# Nanobody variants against toxin RelE3

The target is toxin RelE3 from Methanocaldococcus jannaschii.

Target sequence: MKVLFAKTFVKDLKHVPGHIRKRIKLIIEECQNSNSLNDLKLDIKKIKGYHNYYRIRVGNYRIGIEVNGDTIIFRRVLHRKSIYDYFP

Starting nanobody, numbered sequentially along the chain: QLQLVESGGGLVQPGGSLRLSCEASGSVSDIFMEAWYRQAPGKQRELVAWIFFNGVTMYADSVKGRFTISRDNAKNTVYLQMNSLRPEDTAIYYCAATPFGFGDDEEHWGKGTPVTVSS

In silico complex, binder last:
Amino acid sequence: MKVLFAKTFVKDLKHVPGHIRKRIKLIIEECQNSNSLNDLKLDIKKIKGYHNYYRIRVGNYRIGIEVNGDTIIFRRVLHRKSIYDYFP
Amino acid sequence: QLQLVESGGGLVQPGGSLRLSCEASGSVSDIFMEAWYRQAPGKQRELVAWIFFNGVTMYADSVKGRFTISRDNAKNTVYLQMNSLRPEDTAIYYCAATPFGFGDDEEHWGKGTPVTVSS
């Protein structure tokens, strides 16, 4: 899949603990090497009420993603208690 | 330790071009993204252009179409090609790297390279 990053994701990443950022790198690499979301070995859920928005669980953090065809956009990475206030 | 060294700044006339370089050494495999920032006297530092570890590039609106960021992985060097320079581009230009955090999780900064666009 083609992987892109929102400016907000880059800002969010600076506030994420280092051990979670290591796991995020592996997640990004897995997304690049896969043809679809269905091929991913990740804890992914669709966001209720939206067609193309999902979240990926990483410990106590959540990655908000947008999927358009073969393109995945990393939009947010926030603590699980915060993400649904700001994503989508 | 990750180290960043900028070069290529100088004095140039309006409409001119400069190419800035940022050479990285040390823990280069831990880099998530590299970016160019600039800071004019009396202003806040602003993000100009950035490149992610996977080659994706992004630009501030004020420089789109005039500036190009690129990377030579063999040299661990990121470039900023600045064309059609304006007096408003006058600033100290900083290279920065955001790590994934496998070791040192702090942002790393170069010392800066000054760019002056003046007639």
């Amino acid at each position: 899949m083609k992987v892109l990053f929102a400016k907000t994701f880059v800002k969010d990443l600076k506030h994420v603990p280092g051990h979670i950022r290591k796991r995020i790198k592996l997640i990004i690499e897995e997304c690049q090497n896969s043809n679809s979301l269905n091929d991913l070995k990740l804890d992914i859920k669709k966001i209720k009420g939206y067609h193309n928005y999902y979240r990926i669980r990483v410990g106590n953090y959540r990655i908000g993603i947008e999927v358009n065809g073969d393109t995945i956009i990393f939009r947010r990475v926030l603590h699980r208690k915060s993400i649904y206030d700001y994503f989508p | 330790q990750l180290q960043l060294v900028e070069s290529g700044g100088g004095l140039v006339q309006p409409g001119g071009s400069l190419r800035l370089s940022c050479e990285a050494s040390g823990s280069v495999s831990d880099i998530f993204m590299e970016a160019w920032y600039r800071q004019a006297p009396g202003k806040q530092r602003e993000l100009v252009a950035w490149i992610f570890f996977n080659g994706v590039t992004m630009y501030a609106d004020s420089v789109k179409g005039r500036f190009t960021i690129s990377r030579d992985n063999a040299k661990n060097t990121v470039y900023l090609q600045m064309n059609s320079l304006r007096p408003e581009d006058t600033a100290i230009y900083y290279c920065a790297a955001t790590p994934f955090g496998f070791g040192d999780d702090e942002e790393h900064w170069g010392k800066g390279t000054p760019v002056t666009v003046s007639s």

All structures and binding effects described here are computed, not measured.

1. The V56L, P99S and F100K variant is compared with the starting template, and its predicted binding is far worse. In the template's CDR3, F100 rests on target K25 and P99 grazes target R21, while V56 in CDR2 brushes target V3 and L4. A lysine at 100 may be repelled by this basic helix, but the design has no reliable pose and no swap can be blamed alone.

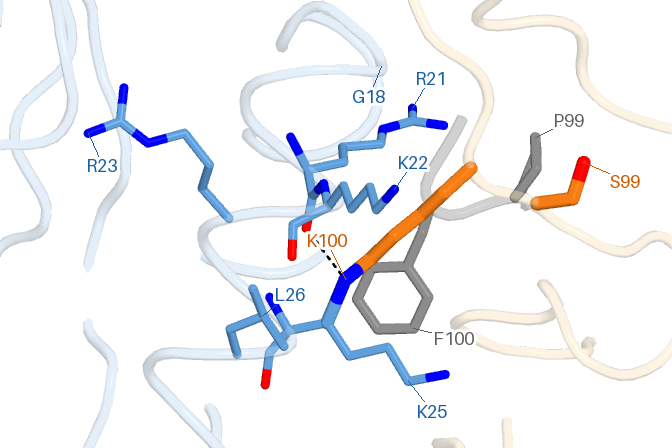
F100K and P99S, with the old binder laid onto the new pose, old side chains in gray, new ones in orange, and target G18, R21, K22, R23, K25 and L26 in blue. The close-ups each come from a single predicted structure, whose polar contacts are dashed; the text goes by what most predictions agree on, which may be fewer bonds.

2. For F52Y, F102Y and E107D, the predicted call is about the same. Binder residue 52 still lies against target F5 and V10, residue 102 stays on target K22, and the shorter acid at 107 keeps the salt bridge to target K14. These conservative swaps preserve their contacts, and the template stays.

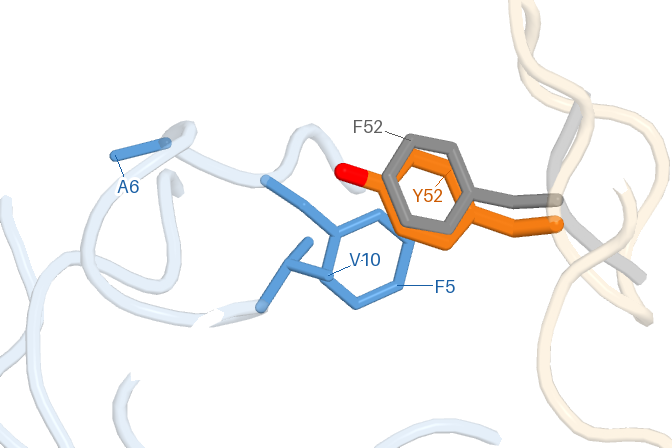
F52Y with target F5, A6 and V10.

3. With E106A, the binder is predicted to bind more avidly. Neither side chain at this CDR3 position touches the target steadily, so the contacts do not explain the gain. This design becomes the template.

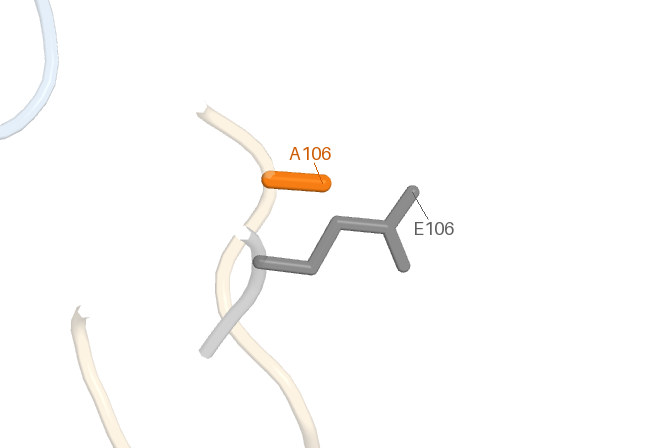
E106A, with no target residue near enough to draw.

4. The computed effect of F52W and M58Y on binding is strongly negative. In the template's CDR2, F52 sits against target F5 and V10, and M58 covers target F5, A6 and K7. The variant cannot be placed with confidence. Either larger side chain might crowd this patch, but their effects are not separated.

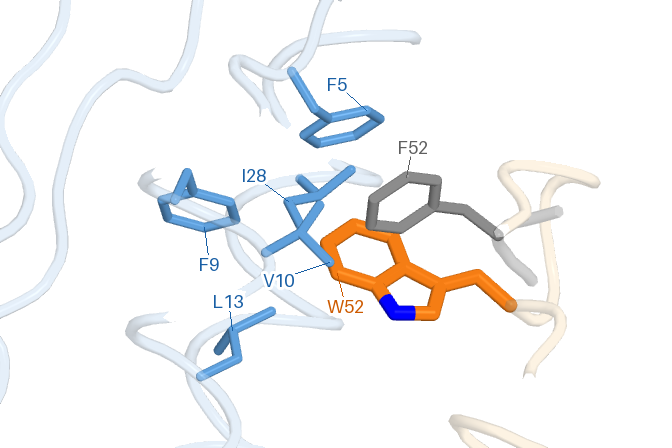
F52W with target F5, F9, V10, L13 and I28.

5. The F102R variant probably loses affinity in the model. F102 has no stable contact in the current template, whereas arginine brings a positive charge near target K22, which suggests repulsion. Binder G103 gains a backbone hydrogen bond with target G18, but W50 leaves target K7 and N54 loses its hydrogen bond to target Q32.

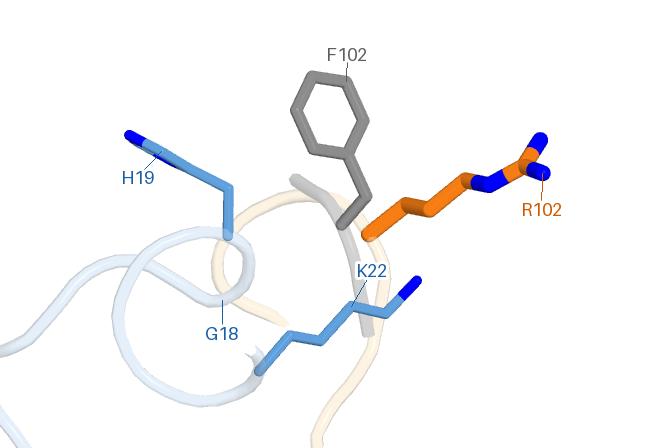
F102R with target G18, H19 and K22.

6. Predicted binding after M58E, T98I and A106P is probably worse than the template's. In CDR3, I98 reaches target L13 and K14 as well as R21, and P106 picks up target K14. In CDR2, however, E58 only skims target L4 and F5, and the bond from N54 to target Q32 disappears. These losses may outweigh the added packing.

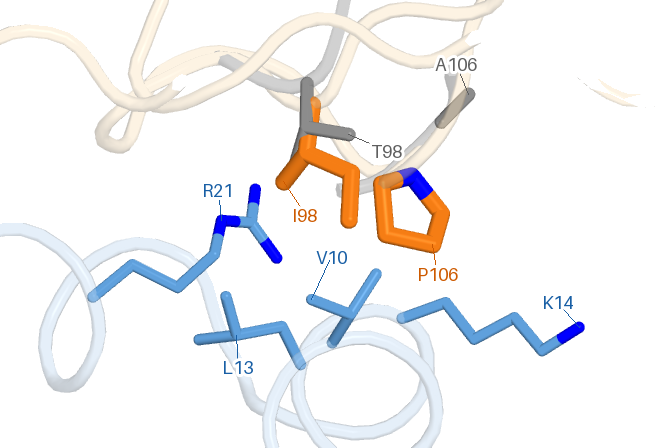
T98I and A106P with target V10, L13, K14 and R21.

7. Set against the template, the V56T, M58D and T98V variant is predicted to bind worse. T56 adds target L4 to its contact with target F5, and V98 meets target R21 as threonine does. The short, charged D58 gives up most of the methionine's packing, and N54 again loses its bond to target Q32. Either loss could contribute.

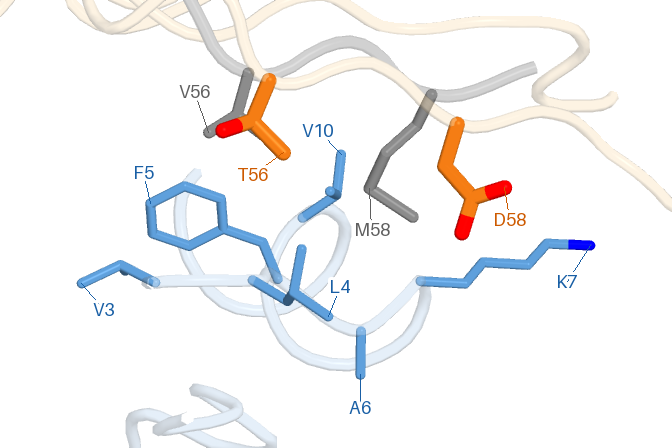
V56T and M58D with target V3, L4, F5, A6, K7 and V10.

8. For T98V and F102D, the computed call is no real difference. V98 touches target L13 in addition to R21. Unlike the phenylalanine, D102 hydrogen-bonds to the backbone of target G18 and H19, near the start of a helix, where aspartate is often well suited. The added contacts bring no clear benefit, and the template is unchanged.

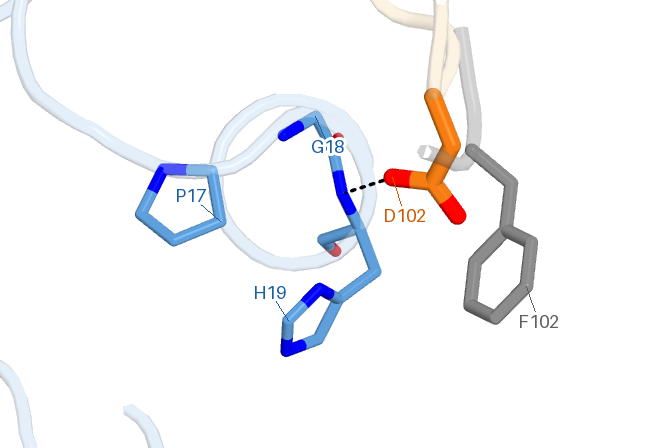
F102D with target P17, G18 and H19.

9. With M33A, the binder is expected to bind less avidly. M33 in CDR1 leans on target V10, while alanine makes no lasting contact and the pose shifts. A lone methyl group seems too small to support the binder at this hydrophobic spot.

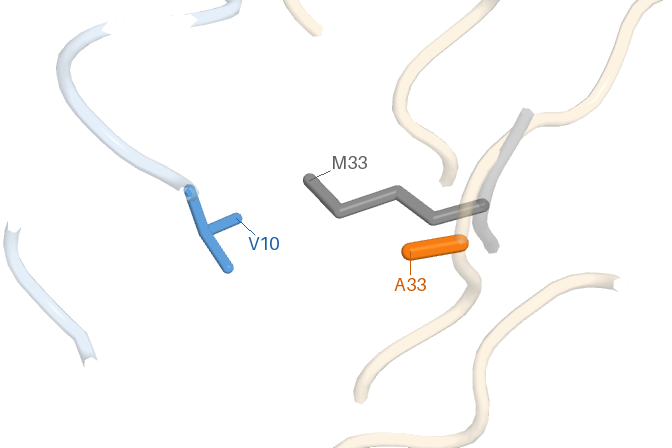
M33A with target V10.

10. The predicted effect of M33V and F102D on binding is strongly positive. D102 forms a salt bridge with target K22, the charge that R102 faces in design 5. V33 only lightly touches target V10 and L13, but F32 gains target R21, framework L47 gains target K7, and W50 hydrogen-bonds to the backbone of target F5. Since F102D brings no gain alongside T98V, the valine or the pairing probably matters, perhaps by letting neighbors settle closer. This design becomes the template.

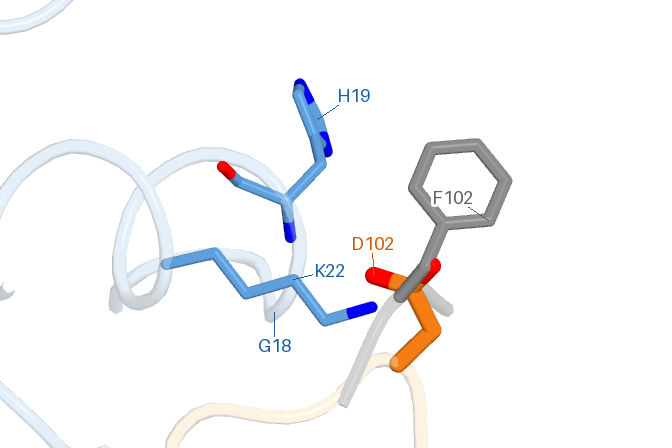
F102D with target G18, H19 and K22.

11. The F52Y, F53M and P99T variant loses predicted affinity. Y52 keeps target F5 and V10 but drops F9 and L13. Where F53 lies across target K25, I28 and E29, M53 merely grazes target I28 and Q32. T99 retains the backbone hydrogen bond to target R21. The pose shifts, and F32 leaves target R21, I24 and I28. F52Y is tolerated in design 2, so the missing ring at 53 is a plausible cause, though the templates differ.

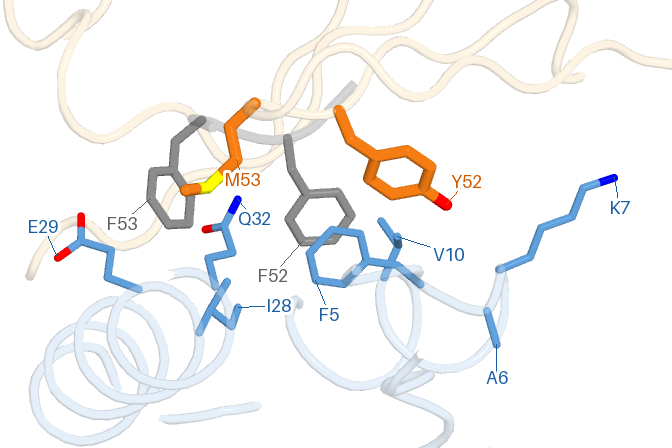
F52Y and F53M with target F5, A6, K7, V10, I28, E29 and Q32.

12. Modelled binding after M58E, T98V and P99D is worse than the template's. D99 adds a salt bridge to target R21, and binder D30 pairs with target K22 and K25. Meanwhile, E58 loosens the packing on target L4 and F5, V98 trades target R21 for K14, and F32 loses target R21, I24 and I28. The new charge pairs apparently do not make up for lost packing.

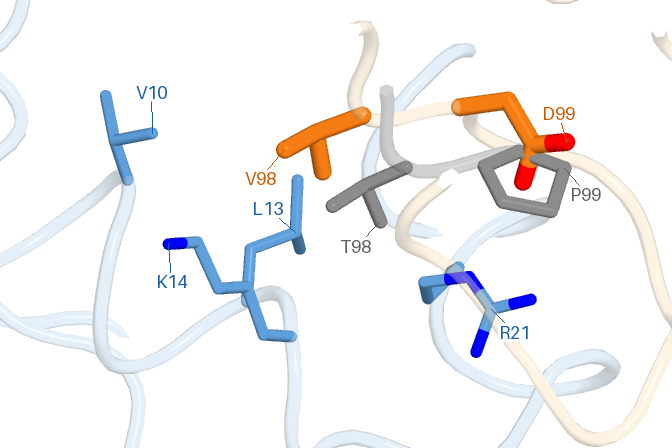
T98V and P99D with target V10, L13, K14 and R21.

13. The F32L, M58E and P99T variant is compared with the template, and its predicted binding is better. In CDR1, the smaller L32 keeps target L13, R21 and K25 but gives up I24 and I28, and binder F52 now reaches target I28. E58 makes only slight contact with target L4 and F5, while T99 preserves the backbone bond to target R21. Repacking around the leucine may help, but the contacts do not clearly explain the gain. All three swaps enter the template.

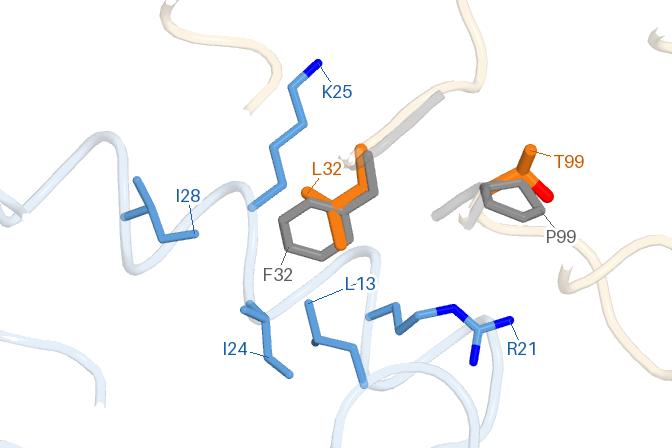
F32L and P99T with target L13, R21, I24, K25 and I28.

14. For V56F, the predicted call is far worse. Both side chains lie on target strand residues L4 and F5. Elsewhere, L47 exchanges target K7 for K11, W50 loses target A6, and F52 loses target I28. The bulky ring seems to unsettle the surrounding interface, and the template stays.

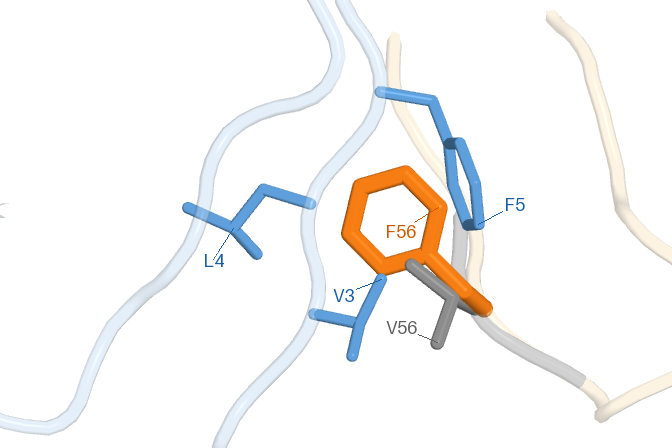
V56F with target V3, L4 and F5.

Design 13 ranks best overall. It carries F32L, M33V, M58E, P99T, F102D and E106A, has a confidently modelled interface, and is predicted to bind far better than the start.

Final sequence: QLQLVESGGGLVQPGGSLRLSCEASGSVSDILVEAWYRQAPGKQRELVAWIFFNGVTEYADSVKGRFTISRDNAKNTVYLQMNSLRPEDTAIYYCAATTFGDGDDAEHWGKGTPVTVSS

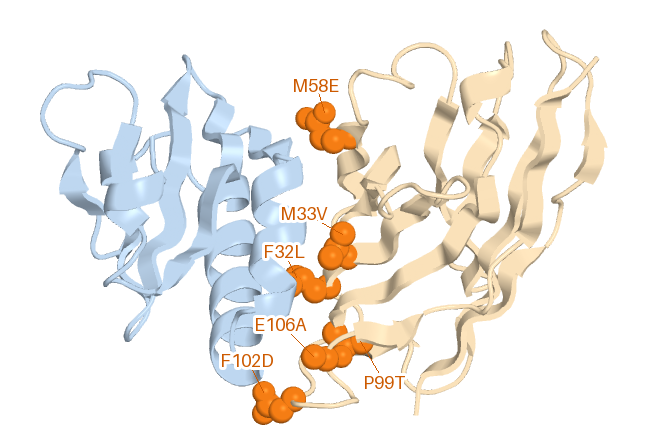
The final complex, with the target pale blue, the binder pale orange, and side chains that differ from the start as orange spheres.

The predictions favor closely fitted hydrophobic side chains over target F5, V10, L13 and I28. On the binder, that means aromatic W50, F52 and F53, supported by L32, L47 and a compact V56, with N54 hydrogen-bonding to target Q32. Position 33 appears to suit valine and to need more than alanine. Extra bulk is disfavored at 56, and possibly at 52 or 58. Glutamate at 58 occurs in both better and worse designs, so its own value is unclear.

Along the target's basic helix, the predictions favor F100 against target R21, K22 and K25, backbone hydrogen bonds from binder 99 and 101 to target R21, and, together with V33, an aspartate at 102 near target G18 and K22. Alanine is preferred to glutamate at 106, for no evident structural reason. Positive charge is probably best avoided at 102 and perhaps at 100, as is gaining salt bridges at the expense of hydrophobic packing.